Engineer: The target is a bacterial HEAT repeat domain-containing protein, possibly just one domain of it. The binder is an antibody Fv, numbered sequentially along each chain.

Target sequence: MQIFQSEAELLQALDKHDALVRRCVDGTIGFWEFCEEYADFYAFHALDGHESDEEERALLEKHDSRIEPHRVISYEILGKVCSDEDARRKIYREAGRFGSARAVELLSRVDFGP

Starting Fv: VH: QVQLQESGPGLVKPSETLSLTCTVSGGSRVDRPRIWGWIRQPPGKGLEWIGSILLFGSTNYNPSLKSRVTISVDTSKNQFSLKMNSMTAADTAVYYCARLLQEVNFSKKPRVLRFFDYWGQGTLVTVSS VL: QSALTQPPSVSGAPGQRVAISCTGSSANTGGYLYVHWYQQLPRTAPKLLIYGNNKRPSGVPDRFSGSQSGTSASLVITGLQPEDEADYFCQSTDNVNDDLVFGTGTKVTVL

Structure prediction before any mutation:
């Protein structure tokens, strides 16, 4: 299956999502709005290539350095964030969950490289 | 097509350490951003998750097994492995390796979903003197 | 550790509809259960059948469907066929931590 019909489509999607991260970090959009717009960009059918055909997997591999920051965001930030209400509860904090303020701080530290 | 194959001894003595390896093939790589896991099934019984290894090497283990379990990745061989110490007869089971996918749902509360999309064929491990 | 509860067995004649429930606790589910379903044919490895309550991976027939309400979920098989005789397991991720939990399993018998 192909999510991106061309290299140009992939690069455009990467540019869009890179910009979403910057807008969240600089406060132009709130974290939960960022989550709705960002969705599962890395996960399942977008950048991880799970159901990609061989041609699309090769394209994703070619651009791995641009994808890596989104891999970090998906697994280390979005996979661990909880609601701000739940983040105030001990059982969530002890499980390594965090709310939106910590999530934005972590987003600001993601290395997009040169 | 992704393929997973378990390998290791079919017989382990009580108190010894089980060591199993899962070889990943079919174009998938263990250092790609996927989660890899181990599951077991005692004969005639249900499925029990043993543990998973996530992107960047962090691990999540079943709390009932955590003190005895180590999962690791060897990227040079495209493999991930399970070690389980202090084996007893109760640990006799078919052991499966599997690939996990992750989805995060934001429609209500943030919720991580993890599920097993490809499984190995399984290998029977018997713990006996 | 909390389990997802399933009936031990269900049965139906060829062509009929069977349903399998999967029930979690409020604490484990946060009040909204997300489950995945696996089919295990005799002496084989489990196979992903449904994920995210109601999504089918490629190659799974549309006679398999899933639904959810509150802390319970259901797998429905319509047009039951002899090859559907298998064990079926639900599975979820704990609402608070990353622990994975399998249901108790249901044997489907085709009469």
């Amino acid at each position: 299956m192909q999510i991106f019909q061309s290299e140009a489509e992939l690069l455009q999607a990467l540019d869009k999502h890179d910009a979403l991260v910057r807008r969240c970090v600089d406060g132009t959009i709130g974290f939960w709005e960022f989550c709705e717009e960002y969705a599962d960009f890395y996960a399942f059918h977008a950048l991880d290539g799970h159901e990609s055909d061989e041609e699309e997997r090769a394209l994703l591999e070619k651009h791995d350095s641009r994808i890596e920051p989104h891999r970090v965001i998906s697994y280390e930030i979005l996979g661990k964030v909880c609601s701000d209400e739940d983040a105030r509860r001990k059982i969530y904090r002890e499980a390594g969950r965090f709310g939106s303020a910590r999530a934005v701080e972590l987003l600001s530290r993601v290395d997009f490289g040169p | 097509q992704v393929q997973l194959q378990e390998s290791g001894p079919g017989l382990v003595k009580p108190s010894e350490t089980l060591s199993l390896t899962c070889t990943v093939s079919g174009g998938s790589r263990v250092d790609r951003p996927r989660i890899w896991g181990w599951i077991r099934q005692p004969p005639g019984k249900g499925l029990e998750w043993i543990g998973s290894i996530l992107l960047f090497g962090s691990t999540n283990y079943n709390p009932s097994l955590k003190s005895r379990v180590t999962i690791s990745v060897d990227t040079s061989k495209n493999q991930f492995s399970l070690k389980m110490n202090s084996m007893t007869a109760a640990d006799t089971a078919v052991y499966y390796c599997a690939r996990l996918l992750q989805e995060v749902n934001f429609s209500k509360k943030p919720r991580v979903l993890r599920f097993f999309d490809y499984w190995g064929q399984g290998t029977l491990v018997t713990v006996s003197s | 550790q909390s389990a997802l509860t399933q009936p031990p067995s269900v049965s139906g004649a060829p062509g009929q509809r069977v349903a399998i429930s999967c029930t979690g606790s409020s604490a484990n589910t946060g009040g909204y259960l997300y489950v995945h379903w696996y089919q295990q044919l005799p002496r084989t490895a489990p196979k992903l059948l449904i994920y995210g309550n109601n999504k089918r991976p490629s190659g799974v027939p549309d006679r398999f469907s899933g639904s959810q309400s509150g802390t319970s979920a259901s797998l429905v098989i319509t047009g039951l066929q002899p090859e559907d005789e298998a064990d079926y397991f639900c599975q979820s991720t704990d609402n608070v931590n990353d622990d994975l939990v399998f249901g108790t399993g249901t044997k489907v018998t085709v009469l």

Where does it sit?

Analyst: On several helices and their connecting loops, a surface mixing aromatic and charged side chains. Residues marked VH or VL are the binder's, and unmarked ones are the target's. All structures and outcomes here are computed, not measured, and may be mistaken.

Engineer: The starting design is our template, meaning the best so far. Take VH V112S + VL V96E. VH V112 grazes G79 and R97, while VL V96 rests on I91 and Y92 and hydrogen-bonds to R97 through its backbone. Is association less stable?

Analyst: Yes, it is predicted to be. VH S112 packs against G79. VL E96 stays on I91 and Y92, but the backbone bond to R97 passes to VL N97. A carboxylate may suit that hydrophobic patch poorly, though either mutation could be responsible.

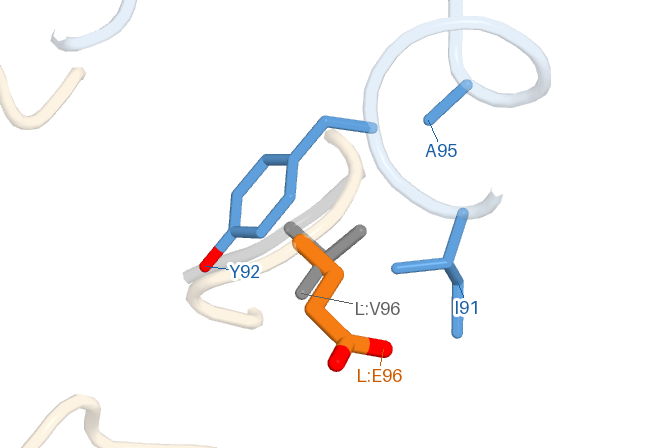
VL V96E beside I91, Y92 and A95, with the old side chain gray, the new one orange and target residues blue. In every panel, a dashed line is a polar contact in that particular model; the text goes by what most predictions agree on, which may be fewer bonds.

Engineer: In VH K109R + VL D94E, the lysine forms a salt bridge with D86 and the aspartate only brushes R97. Is this candidate a weaker or stronger partner?

Analyst: Weaker, by the prediction. VH R109 keeps the bridge and adds a hydrogen bond to Y92, while VL E94 has no lasting contact. Packing even increases at H50 and W32, so the contacts don't explain the decline.

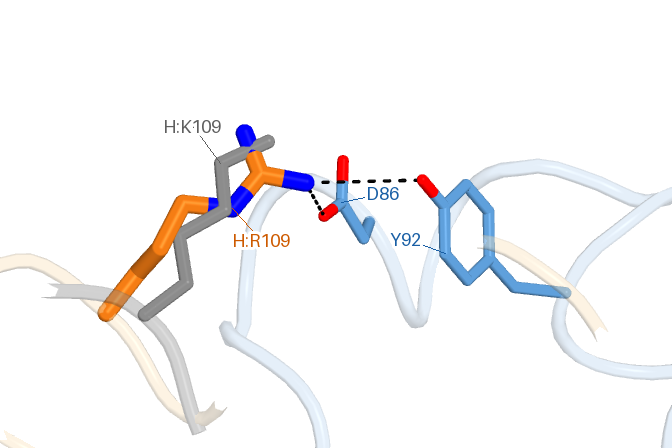
VH K109R with D86 and Y92.

Engineer: VH V104, in CDR-H3, lies against L78 and makes a backbone hydrogen bond to D40. How does VH V104Y compare with the template?

Analyst: It probably underperforms by a wide margin. The tyrosine hydrogen-bonds to D40 and packs on D40, F44 and L78, but the pose shifts. VH R32 loses its salt bridge to D64, and VH P33 lets go of R71 and Y75. The ring seems too large to fit without displacing CDR-H1.

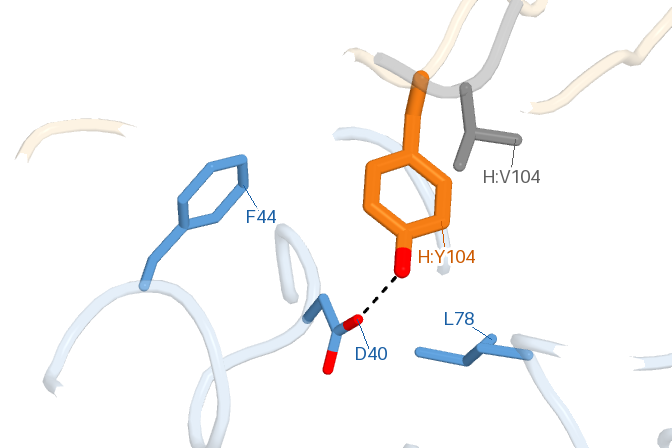
VH V104Y with D40, F44 and L78, the old binder overlaid on the new pose.

Engineer: Consider VH E103Y + F106I + V112W + F115V. In that order, the old residues touch F44, pack on C35 and L78, skim G79 and R97, and have no steady contact. Does this destabilize the complex?

Analyst: Yes, severely in the prediction, and no reliable pose emerges. Tryptophan might crowd G79, or isoleucine might cover less than phenylalanine, but the mutations can't be judged separately.

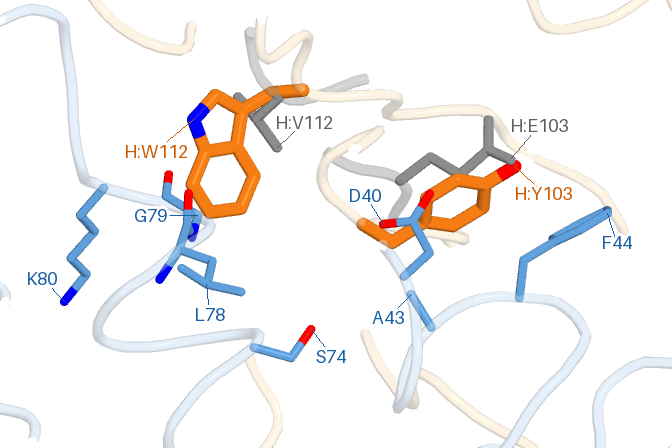
VH V112W and VH E103Y near D40, A43, F44, L78 and G79, overlaid on the template's pose.

Engineer: What about VH P33I + R99F + P110T + F115N? VH P33 packs on Y42 and R71, with a backbone bond to Y75, and VH P110 sits against W32, V81 and C82. VH R99 grazes H50, and VH F115 has no regular contact. Weaker or stronger?

Analyst: Much weaker, it appears, with the binder's placement uncertain. Proline restricts the backbone, so replacing both could loosen CDR-H1 and CDR-H3 together. The other mutations may also contribute.

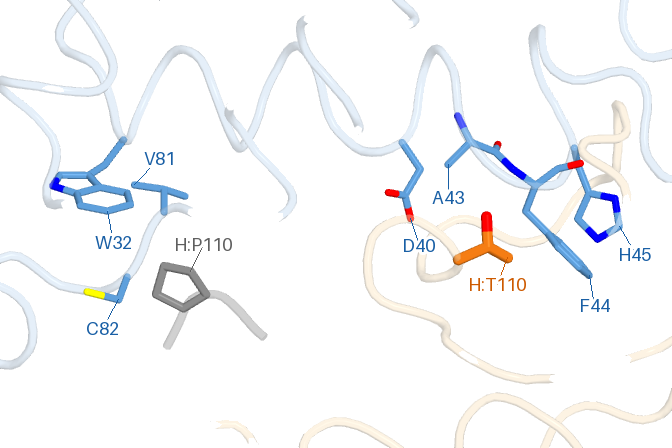
VH P110T near W32, V81 and C82, overlaid on the template's pose.

Engineer: VL D98, in CDR-L3, forms a salt bridge with R97. Evaluate VL D98L against the template.

Analyst: It probably outperforms it and becomes the new template. Leucine packs against R97, VL N95 gains a backbone bond to that arginine, and VH F106 reaches W32, although VH R34 loses its bond to the D48 backbone. Arginine has a hydrocarbon stem, and covering it may be worth more here than an ion pair competing with water.

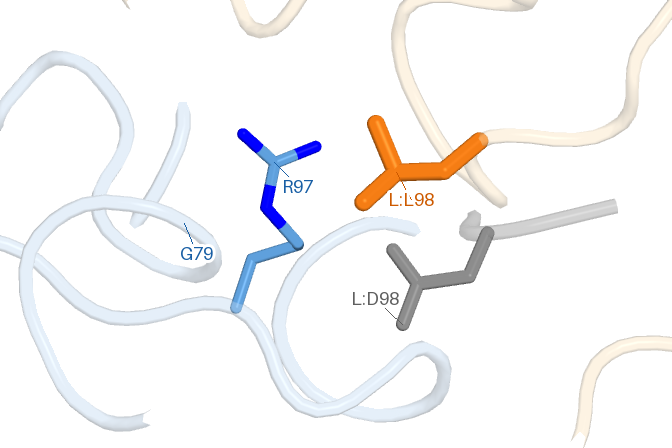
VL D98L with G79 and R97.

Engineer: Now VH R32G + VL N95D. In this template, VH R32 pairs with E61 but lies near the like-charged R71. VL N95 hydrogen-bonds to Y92 and, through its backbone, to R97. Is association less stable?

Analyst: No, predicted stability is about the same, so the template stays. Glycine gives up both the attraction and the repulsion. Aspartate keeps asparagine's bonds and packs on Y92, but brings negative charge near D86. Gains and losses may cancel.

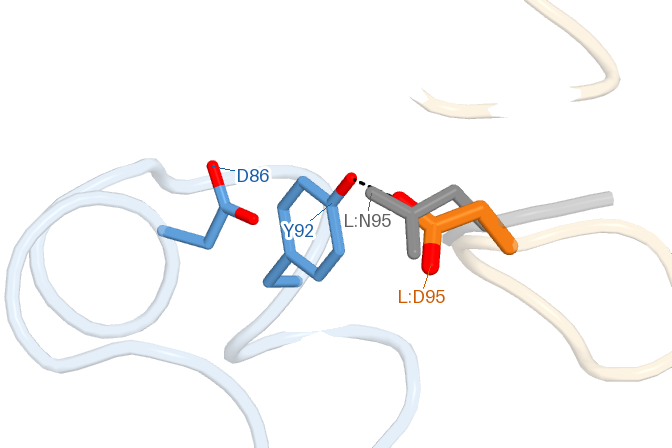
VL N95D with D86 and Y92.

Engineer: VL N95M + V96E changes that same asparagine and the valine on I91 and Y92, both backbone-bonded to R97. Is it a weaker or stronger partner?

Analyst: Far weaker, as modelled, and no pose is trustworthy. Methionine lacks the hydrogen-bonding ability that asparagine and aspartate share. VL V96E also features in an earlier decline, which makes it suspect without isolating it.

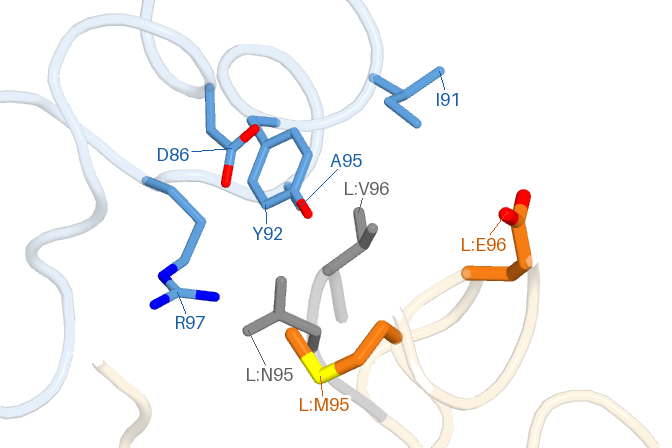
VL N95M and VL V96E near D86, I91, Y92, A95 and R97, overlaid on the template's pose.

Engineer: VH R99 only just reaches H50. How does VH R99Q fare against the template?

Analyst: It probably matches it and isn't carried forward. Glutamine touches H50 just as lightly, suggesting that the positive charge contributes little.

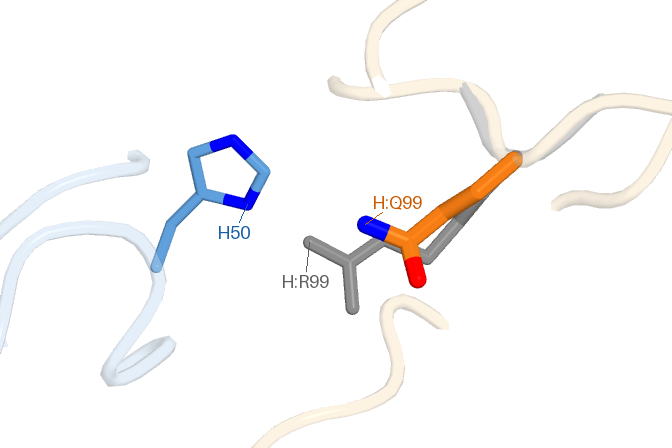
VH R99Q beside H50, the old binder overlaid on the new pose.

Engineer: Take VH V104S + VH P110V + VL N97Y + VL L98D. VH V104 contacts L78, and VH P110 contacts W32, C82 and S83. VL N97 brushes A95, and VL L98 lies along R97. Does association lose stability?

Analyst: Yes, a large loss is predicted, with no dependable pose. Serine offers L78 less hydrophobic surface, valine lacks proline's ring, and aspartate undoes the leucine gain. These are plausible costs, but their shares are unknown.

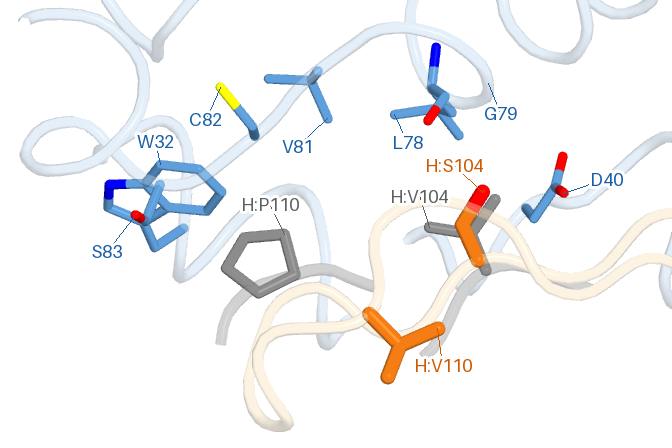
VH P110V and VH V104S near W32, D40, L78, C82 and S83, overlaid on the template's pose.

Engineer: In VH R34S + V104R, the old arginine has a salt bridge to D48 and the valine rests on L78. Weaker or stronger?

Analyst: The prediction is much weaker. VH S34 hardly reaches D48 or Y75. VH R104 packs on D40 and L78 and hydrogen-bonds to the backbones of L78 and V81, but approaches the positive R97. That repulsion and the lost bridge may outweigh the new bonds.

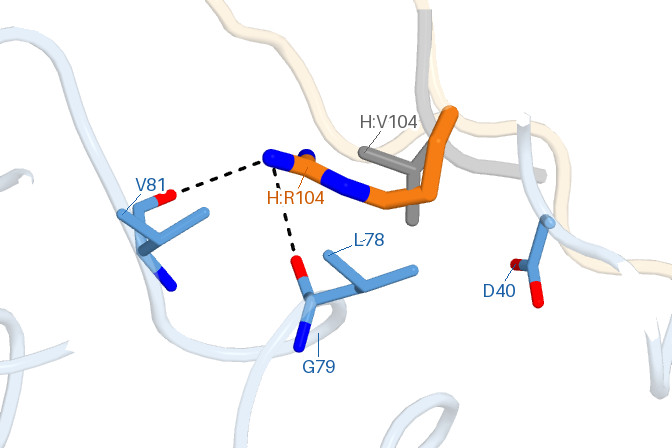
VH V104R with D40, L78, G79 and V81.

Engineer: Evaluate VH P110H + VL N97D. The proline nestles against W32, C82 and S83, and the asparagine skims A95.

Analyst: It probably underperforms the template. Histidine keeps only W32, and the neighboring VH K109 loses its bridge to D86. VL D97 still skims A95. This points toward a disturbed CDR-H3, although the aspartate isn't cleared.

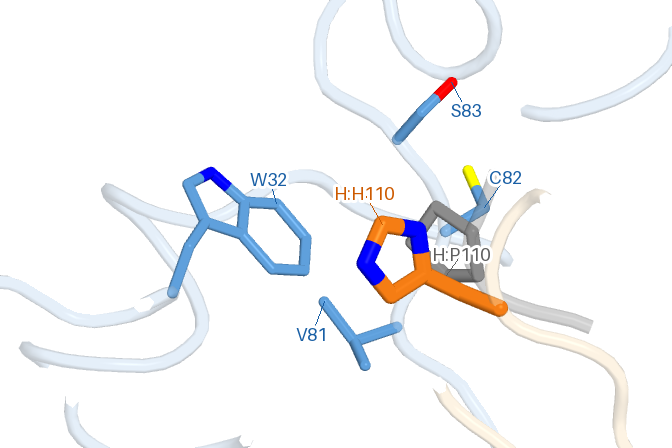
VH P110H with W32, V81, C82 and S83.

Engineer: For VH S58N + E103F, neither old residue has a steady target contact in this template. Is association less stable?

Analyst: No, it is predicted to become more stable, and this candidate is now the template. VH F103 packs on A43 and F44, a natural setting for an aromatic ring, while VH N58 grazes K80. The added packing may help, but neither mutation is tested alone.

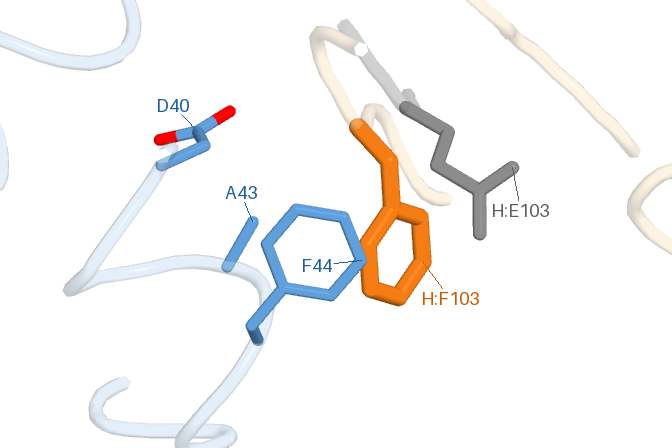
VH E103F with D40, A43 and F44.

Engineer: Consider VH V30S + P33Y + F103E + K109R. VH V30 has no lasting contact, and VH P33 touches Y42 and R71 with a backbone bond to Y75. VH F103 covers A43 and F44, and VH K109 pairs with D86. Weaker or stronger?

Analyst: Stronger, it appears, so it replaces the template. VH S30 hydrogen-bonds to the D48 backbone. VH Y33 hydrogen-bonds to D64 and packs on D64 and R71. VH E103 still touches F44, and VH R109 keeps the bridge. In CDR-H2, VH L55 gains R71 and Y75 and VH F56 gains V72, while VH L54 leaves Y75. The new CDR-H1 bonds and CDR-H2 packing may explain the gain, though no single mutation can take the credit.

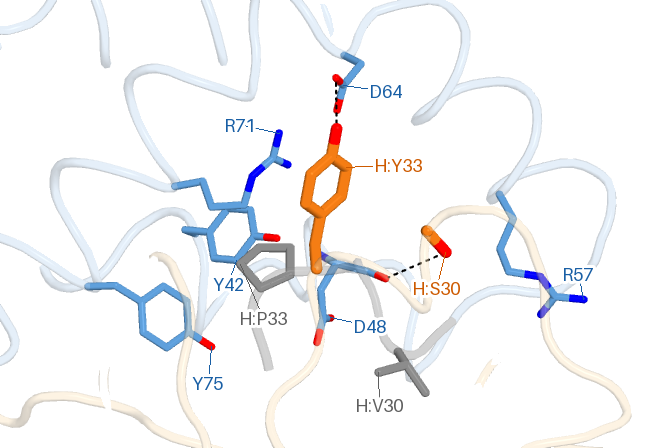
VH P33Y and VH V30S with Y42, D48, R57, D64, R71 and Y75.

Engineer: Which design is best overall?

Analyst: That last candidate, predicted to be far better than the start, with a confidently modelled interface. It carries VH V30S + P33Y + S58N + K109R and VL D98L, with VH E103 restored.

Final Fv: VH: QVQLQESGPGLVKPSETLSLTCTVSGGSRSDRYRIWGWIRQPPGKGLEWIGSILLFGNTNYNPSLKSRVTISVDTSKNQFSLKMNSMTAADTAVYYCARLLQEVNFSKRPRVLRFFDYWGQGTLVTVSS VL: QSALTQPPSVSGAPGQRVAISCTGSSANTGGYLYVHWYQQLPRTAPKLLIYGNNKRPSGVPDRFSGSQSGTSASLVITGLQPEDEADYFCQSTDNVNLDLVFGTGTKVTVL

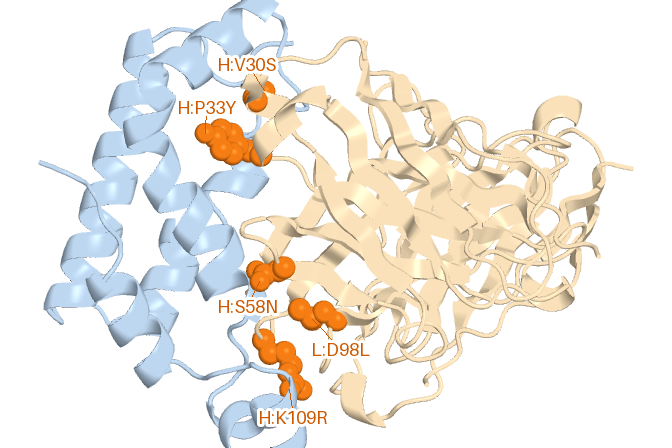
The final complex, with the target pale blue, the binder pale orange and side chains differing from the start as orange spheres.

Engineer: What does this target want from a binder?

Analyst: The predictions favor a nonpolar grip from CDR-H3, with compact VH V104 on L78, aromatic VH F106 among W32, C35 and V81, and VH P110 against W32 and C82. A positive side chain at VH 109 pairs with D86, and VH 103 can meet F44 with either glutamate or phenylalanine.

In CDR-L3, they favor a hydrogen-bonding side chain at VL 95 for Y92, valine at VL 96 for I91 and Y92, and leucine over aspartate at VL 98 for R97.

In the best model, VH R29, S30, Y33 and R34 supply polar bonds to E61, D48 and D64. VH L55 and F56 cover R71 and Y75, and VH N58 hydrogen-bonds to E76.

The clearest thing to avoid is bulk at VH 104, where extra local contacts can disturb the wider fit. Replacing VH P110 or putting glutamate at VL 96 also looks risky, though that evidence comes only from combined mutations.